Fitting an antibody to a charged surface of the thioesterase YigI

A surface crowded with both positive and negative charges is awkward to bind. A charged side chain that reaches for a partner may also meet its own kind, and any polar group that becomes buried needs a substitute for the water it loses. This site on the medium/long-chain acyl-CoA thioesterase YigI poses that problem: its strands mix arginines and glutamates with a tryptophan and smaller nonpolar residues, and adjoining loops add more charge.

The target sequence is: MTPAGLQQRIEASFARQGLMRVIEARVTEVAPGRCVIEAPFRKTLTQQHGFLHAGVLTMLADNACGYAALTLLPPEQEVLTAELKVNFLRPARGVLAIARAEVLKPGRTLTVARAEVWMRMEDGAETLCAAMQATLVPSLTQ

The starting antibody Fv sequence is: VH: QVQLVQSGAEVKKPGASVKVSCKAFGYTFIYHFIHWVRQAPGQGLEWVGWIDPKNGKTNYAQKFQGRVTMTRDTSISTAYMELSRLRSDDTAVYYCARRAFMGSGFGIWGQGTMVTVSS VL: DIQMTQSPSSVSASVGDRVTIACRASESISDELNWYQQRPGKAPQLLIYAASRLVSGVPSRFSGSGSGTDFTLTINSLQPEDFATYYCQQHRRRPRTFGGGTKLEIK

Backbone model:
């Protein structure tokens, strides 16, 4: 599959997610075994101290891992997250959340991926705020 | 596949301006900042600033504020750095750079553009 | 600005040796430190990010450690292609600043 075709496949799947529309997330980079998803900081996505909610960081990282895995699967397959572990490393403050994921281990039965969530500040600095490892399993829609 | 390609060497007199270009290949230009870093002959690396190609927003090191202007043309995936009122201590190789996929380091660099300022 | 101090400024070593390069920040930068290699006449290349994370494709003989203000780059079993200058860089605070470099010369 061409790089443009892979991007289109992932973006088409992403566009069907209502939740990603609510948080104004977008896919920015797709390559075999890799995916980047960004979302702007918004006050409605914060926890009680004004940082992005841990759930927002988690959903961005989980989505990025899933799509990174999907880039390595045949067009007729989907993925499901079987498990994930996330560590929150710093408060999520800034203007943009960026989830970057790559596949660590592809497989017929299981795919292991990792993701990092960075917060970009107004001055362009980025701070690592969350790290995730996820196990993804293929599924068929039949 | 991902690469940054810069314009050729320039020789300038003190007081002139120079404009260096940096063309991006193999990725979506508007999703990654372009940083500029310079290196005087036999010296270390010095960060000049960045441009966000999406909206044209810039951020400059204080040392260059007022003399540097960074721009871009998204239709040709090209960033520019212009340095004015040149003086001899501006003689350096000027690099553009982009962040690596993971982390915050500069994983993609242009080949560098030598700018020589001499009377 | 955060000052980054590298030591030594140069080192001579033989193929097979272990070399350690130090980098000190003027204030805590947590783990927000990158290491670069620059071969003569070439652009710098990223080796390590987040103080200790090896970039894909970088040989495992390279490793980084440290947190806060004190960091090291270690090259185990030095190879002829490792002749280069090495720079640390912090990205905790604007402007991003580099160390002065360590020139590694192969005997």
């Amino acid at each position: 599959m061409t790089p443009a075709g892979l991007q289109q496949r992932i973006e088409a799947s992403f566009a069907r997610q209502g939740l990603m529309r609510v948080i104004e997330a977008r896919v920015t980079e797709v390559a075999p075994g890799r995916c980047v998803i960004e979302a702007p900081f918004r006050k409605t996505l914060t926890q009680q101290h004004g940082f992005l909610h841990a759930g927002v960081l988690t959903m961005l990282a989980d989505n990025a891992c899933g799509y990174a895995a999907l880039t390595l699967l045949p067009p007729e397959q989907e993925v499901l997250t079987a498990e994930l572990k996330v560590n929150f490393l710093r408060p999520a403050r800034g203007v943009l959340a960026i989830a970057r994921a790559e596949v660590l281990k592809p497989g017929r039965t299981l795919t292991v991926a990792r993701a990092e969530v960075w917060m970009r500040m107004e001055d362009g600095a980025e701070t690592l705020c969350a790290a995730m490892q996820a196990t993804l399993v293929p599924s068929l829609t039949q | 596949q991902v690469q940054l390609v810069q314009s050729g060497a320039e020789v300038k007199k003190p007081g002139a301006s120079v404009k260096v270009s940096c063309k991006a290949f193999g990725y979506t230009f508007i999703y990654h900042f372009i940083h500029w870093v310079r290196q005087a002959p036999g010296q270390g690396l010095e960060w000049v600033g960045w441009i966000d190609p999406k909206n044209g927003k810039t951020n400059y090191a204080q040392k260059f504020q007022g003399r540097v202007t960074m721009t871009r043309d998204t239709s040709i995936s090209t960033a520019y750095m212009e340095l004015s009122r040149l003086r001899s201590d501006d003689t350096a190789v000027y690099y553009c750079a982009r962040r690596a996929f993971m982390g915050s380091g500069f994983g993609i660099w242009g080949q560098g553009t030598m700018v020589t300022v001499s009377s | 600005d955060i000052q980054m101090t590298q030591s030594p400024s140069s080192v001579s070593a033989s193929v097979g040796d272990r070399v350690t390069i130090a980098c000190r920040a003027s204030e805590s930068i947590s783990d927000e430190l990158n290491w670069y290699q620059q071969r003569p006449g070439k652009a710098p290349q990223l080796l390590i990010y987040a103080a200790s994370r090896l970039v894909s494709g970088v040989p495992s003989r390279f490793s980084g450690s440290g947190s806060g203000t004190d960091f090291t780059l270690t090259i185990n079993s030095l190879q002829p292609e490792d002749f280069a200058t090495y720079y640390c860089q912090q990205h905790r605070r604007r402007p991003r600043t580099f160390g002065g470099g360590t020139k590694l010369e192969i005997k």

All structures and binding outcomes here are computational estimates, and none has been measured. Residues are numbered sequentially along each chain, and antibody residues are labelled heavy or light. Each mutant is built from, and compared with, the parent, meaning the best design up to that point.

1. The predicted verdict on heavy S104M is reduced binding. Heavy Ser104, in CDR-H3, rests against target Trp118. Methionine keeps that contact and reaches target Glu126, while light Arg53 meets target Leu128. However, heavy Phe33 leaves target Arg120 and Gly124, and heavy Trp50 loses its hydrogen bond to the backbone of target Asp123. The longer side chain may shift how the antibody sits, costing more than it adds. Serine stays.

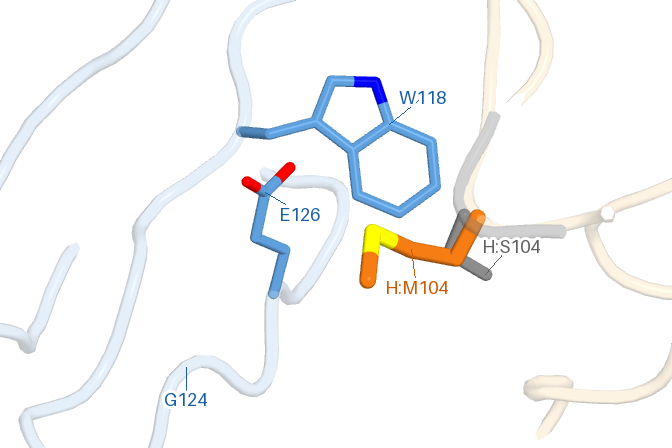
Heavy S104M is shown with the old side chain in gray, the new one in orange, and target Trp118, Gly124 and Glu126 in blue. These views use one predicted model apiece and draw its polar contacts as dashes; the text follows the consensus of the predictions, so the two can differ.

2. Once heavy R99G is introduced, the modelled interaction persists at about the same strength. Heavy Arg99, in CDR-H3, forms a salt bridge with target Glu126, but also lies against target Arg100 and near target Arg120. Glycine makes no lasting contact. Attraction and repulsion may roughly cancel here, so that removing both costs little. The parent is kept.

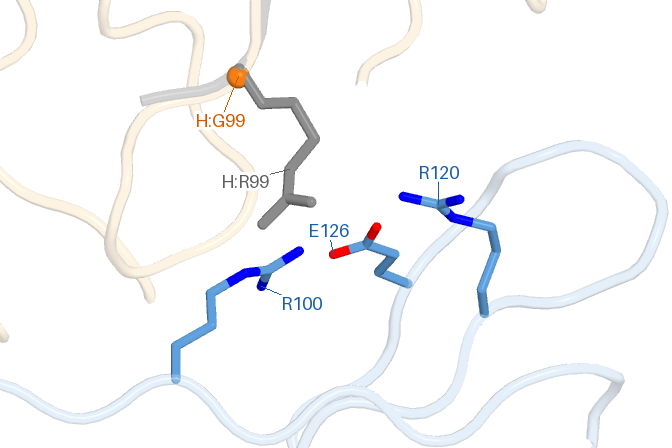
Heavy R99G is shown with target Arg100, Arg120 and Glu126.

3. After heavy S104P, the antibody is predicted to hold the target more tightly than the parent does. Like serine, proline sits against target Trp118, and light Arg53 gains contact with target Leu128. That gain also accompanies methionine, so it is unlikely to be the whole explanation. Proline probably offers the tryptophan a compact nonpolar surface and restrains CDR-H3, without methionine's disturbance of other contacts. This mutant becomes the parent.

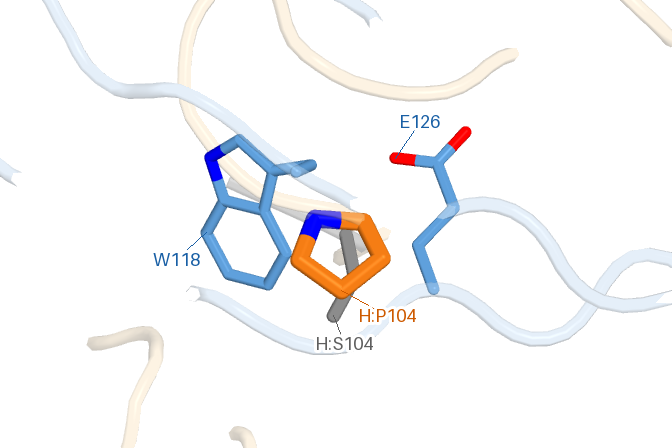
Heavy S104P is shown with target Trp118 and Glu126.

4. Set against the parent, the heavy F33P mutant is computed to bind more weakly. Heavy Phe33, in CDR-H1, lies against target Arg120 and Gly124, whereas proline has no stable partner. Nearby, heavy Tyr31 loses a hydrogen bond to the backbone of target Thr28. An aromatic ring suits both arginine's flat charged group and the exposed backbone of glycine. Proline lacks that reach and may also distort the loop. Phenylalanine stays.

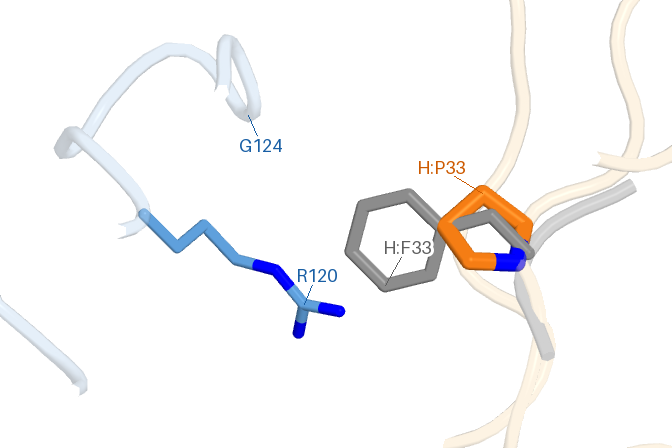
Heavy F33P is shown with target Arg120 and Gly124.

5. For heavy R99Y together with light R94S, the computed verdict is improved binding. Heavy Tyr99 gives up arginine's salt bridge with target Glu126 and its closeness to target Arg100. Instead it leans on that glutamate and hydrogen-bonds to the backbone of target Gly124. In CDR-L3, light Arg94 only grazes target Asp123, whereas serine nestles against it, with hydrogen bonds involving the backbone of each residue. Elsewhere, heavy Tyr31 trades its bond to target Thr28 for one to target Arg26, and heavy Arg98 pairs with target Glu29. Heavy Phe101 and Met102 lose contact with target Arg100 and Ala101, respectively. Neutral hydrogen-bonding groups may fit this patch better than long cations, but neither change can be credited alone. Both are carried forward.

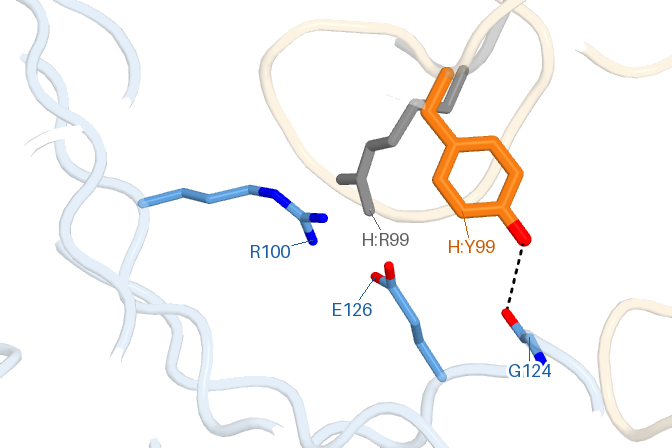
Heavy R99Y is shown with target Arg100, Gly124 and Glu126.

6. With heavy K57H in place, the predicted strength of the interaction is essentially unaltered. In this parent, heavy Lys57 of CDR-H2 only brushes target Glu122, and histidine makes no persistent contact. Heavy Tyr31 also loses its hydrogen bond to target Arg26. So marginal a lysine contact probably leaves little to lose. The change is not kept.

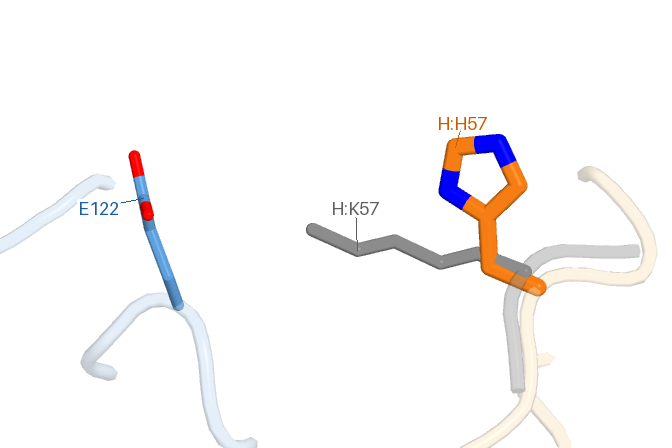
Heavy K57H is shown with target Glu122.

7. After light R93N, the antibody is expected to hold on about as tightly as the parent. Arginine and asparagine at this CDR-L3 position both skim target Asp123 and Ala125, although neighbouring light Ser94 sits less snugly against the aspartate in the mutant. A positive charge seems to earn little merely by being near an acid. The parent stands.

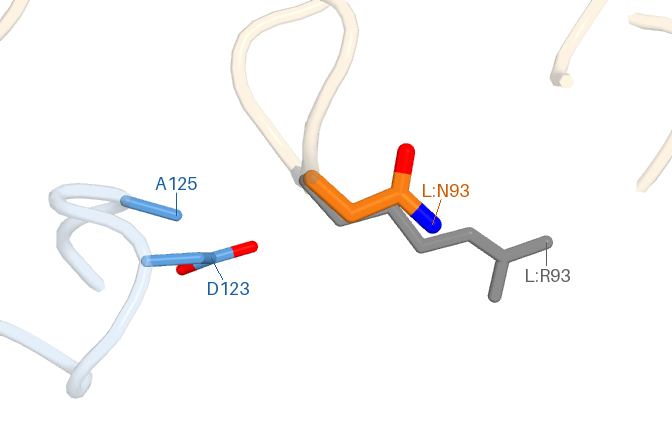
Light R93N is shown with target Asp123 and Ala125.

8. Compared with the parent, the mutant carrying heavy R98N and light E32Q is predicted to bind more weakly. In CDR-H3, heavy Arg98 forms a salt bridge with target Glu29, and asparagine supplies nothing in its place. In CDR-L1, light Glu32 hydrogen-bonds to target Thr127, while glutamine bonds to the backbone of target Glu126. Light Arg53 gains contact with target Leu128, and light Ser94 fits less closely against target Asp123. The missing salt bridge is a plausible cause, but the effects of the changes cannot be separated. Neither is kept.

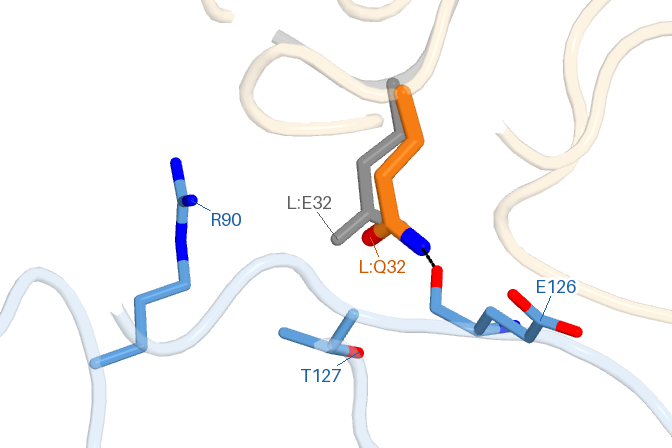
Light E32Q is shown with target Arg90, Glu126 and Thr127.

9. The modelled verdict on light R53G is roughly unchanged binding. Light Arg53, in CDR-L2, lies against target Glu116 and forms a salt bridge with it, but is also close to target Arg114. Glycine gives all of this up. Meanwhile, heavy Phe101 regains target Arg100, and light His91 parts from target Trp118. As at heavy position 99, a neighbouring like charge may offset the salt bridge. Arginine stays.

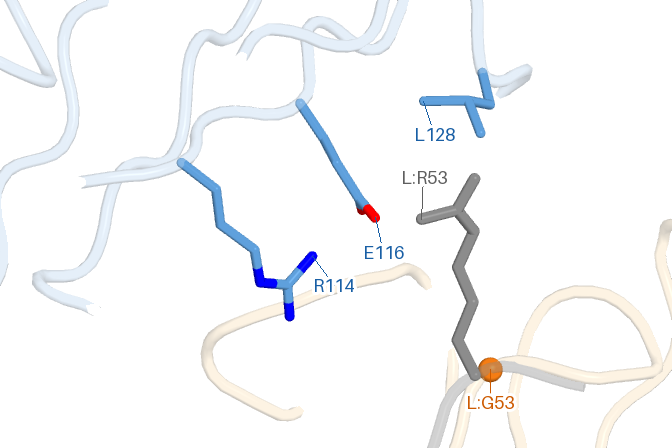
Light R53G is shown with target Arg114, Glu116 and Leu128.

10. Once light R53Y is introduced, the computed interaction remains about as strong as the parent's. Tyrosine exchanges arginine's charged neighbours for nonpolar contact with target Leu128, while heavy Phe101 loses touch with target Cys35. Since arginine, glycine and tyrosine fare alike, this position appears to contribute little on balance. The parent is retained.

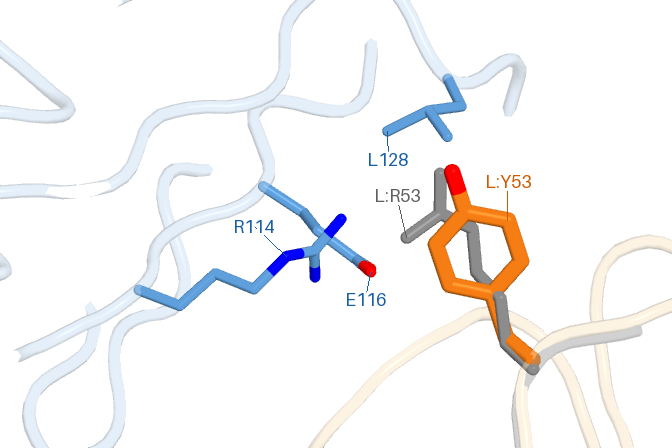
Light R53Y is shown with target Arg114, Glu116 and Leu128.

11. After heavy T28K, the predicted grip on the target is much like the parent's. Heavy Thr28, in CDR-H1, makes only glancing contact with the target's own Thr28, whereas lysine reaches target Glu11 and forms a salt bridge. Against that, heavy Tyr31 loses its hydrogen bond to target Arg26, heavy Met102 leaves target Glu102, and light Arg53 sits less closely against target Glu116. These losses may cancel the gain, or water may screen so peripheral a bridge. Threonine stays.

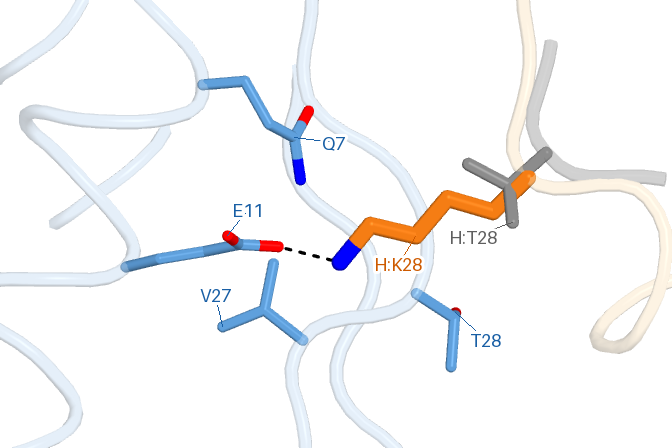
Heavy T28K is shown with target Gln7, Glu11, Val27 and Thr28.

12. Relative to the parent, the light R96F mutant is predicted to bind more tightly. Light Arg96, in CDR-L3, touches target Ala125 and hydrogen-bonds to the backbone of target Gly124. Phenylalanine keeps only the alanine contact. The backbone of target Asp123 gains a hydrogen bond with heavy Asn59 and loses one with light Ser94, and heavy Phe101 leaves target Ala101. A nonpolar ring probably covers the alanine without the cost of stripping water from a charge, which could outweigh the lost bond. This mutant becomes the parent.

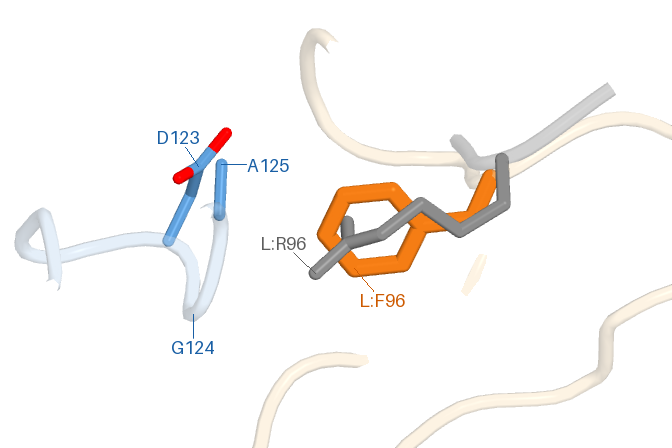
Light R96F is shown with target Asp123, Gly124 and Ala125.

13. The predicted verdict on heavy Y31N is about the same binding. Heavy Tyr31, in CDR-H1, lies across target Arg26 and Thr28 and hydrogen-bonds to the arginine. Asparagine engages only the threonine, bonding to its backbone. Target Glu29 swaps its salt bridge with heavy Arg98 for a hydrogen bond with heavy His32, and heavy Phe101 shifts from target Cys35 to target Arg100 and Ala101. This region seems to allow alternative arrangements of similar worth. Tyrosine stays.

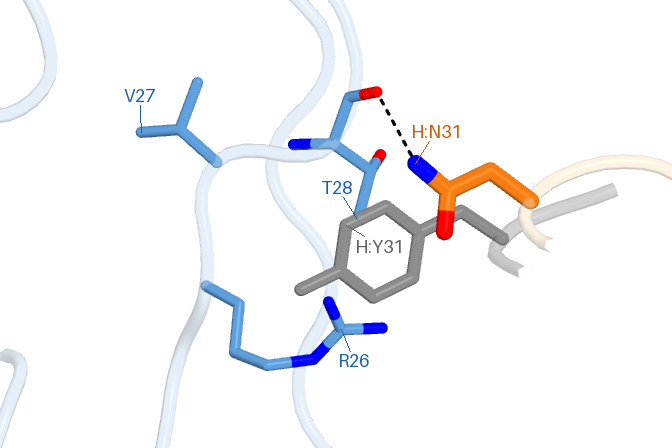
Heavy Y31N is shown with target Arg26, Val27 and Thr28.

14. Once light S94Y is introduced, the modelled interaction weakens greatly. Light Ser94 hydrogen-bonds to target Asp123 through both its backbone and its side chain. Tyrosine spreads over target Asp123, Gly124 and Ala125 without those bonds. Light Phe96 loses target Ala125, and heavy Lys57 loses a salt bridge with target Glu122, although heavy His32 gains a bond to target Glu29. The bulky ring probably crowds this turn and covers the aspartate without satisfying it. Serine stays.

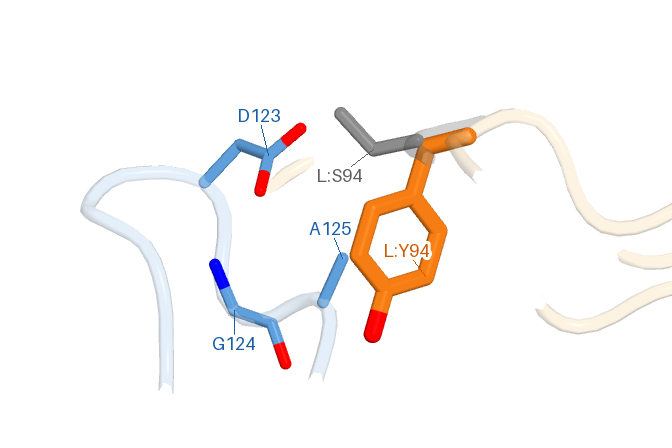
Light S94Y is shown with target Asp123, Gly124 and Ala125.

15. After light D31Y, the antibody is computed to hold the target about as firmly as the parent does. Light Asp31, in CDR-L1, forms a salt bridge with target Arg90. Tyrosine instead lies against target Arg90 and Leu128 and hydrogen-bonds to the leucine's backbone. Heavy His32 gains a bond to target Glu29, but heavy Asn59 loses its bond to target Asp123, and light Arg92 approaches the like charge of target Arg90. The exchange appears even, and the parent is kept.

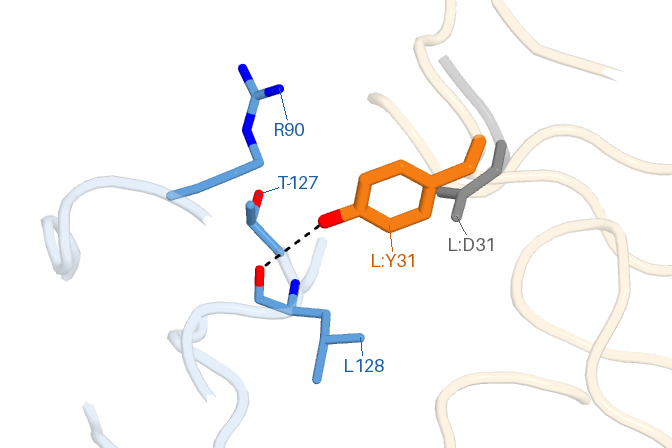
Light D31Y is shown with target Arg90, Thr127 and Leu128.

The best design overall is mutant 12, which carries heavy R99Y and S104P with light R94S and R96F. It is predicted to bind far better than the starting antibody, and its interface is modelled with confidence.

Its sequence is: VH: QVQLVQSGAEVKKPGASVKVSCKAFGYTFIYHFIHWVRQAPGQGLEWVGWIDPKNGKTNYAQKFQGRVTMTRDTSISTAYMELSRLRSDDTAVYYCARYAFMGPGFGIWGQGTMVTVSS VL: DIQMTQSPSSVSASVGDRVTIACRASESISDELNWYQQRPGKAPQLLIYAASRLVSGVPSRFSGSGSGTDFTLTINSLQPEDFATYYCQQHRRSPFTFGGGTKLEIK

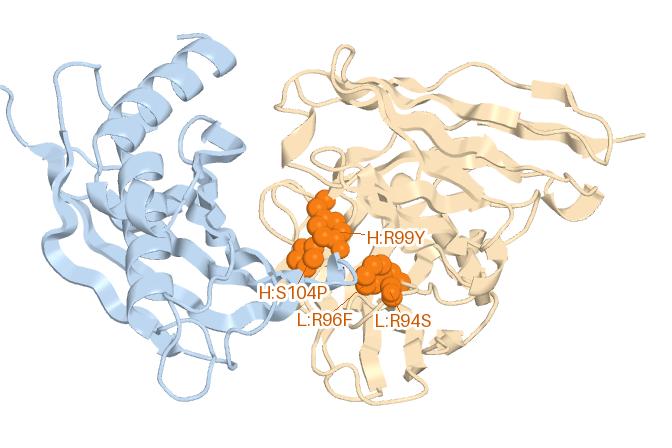
The whole final complex is shown with the target in pale blue, the antibody in pale orange, and the side chains that differ from the start as orange spheres.

The predictions favor a close, largely uncharged fit around target Trp118 and the stretch from target Asp123 to Glu126. That means compact proline at heavy 104 against the tryptophan, small hydrogen-bonding serine at light 94 against the aspartate, and phenylalanine at both light 96 and heavy 33, against target Ala125 and Arg120. Tyrosine at heavy 99 belongs to this arrangement, though its benefit is seen only alongside light Ser94. Heavy Trp50, Phe101 and Met102 also line the interface but remain untested.

The predictions also favor retaining heavy Arg98 and light Glu32, judged only as a pair, so charge still has a place. Heavy 28, 31 and 57 and light 31, 53 and 93 tolerate the replacements tried. The choices to avoid are methionine at heavy 104, proline at heavy 33 and, above all, bulky tyrosine at light 94. On this surface, a salt bridge beside a like charge is expected to add little, and a larger side chain can cost more in displaced contacts than it gains.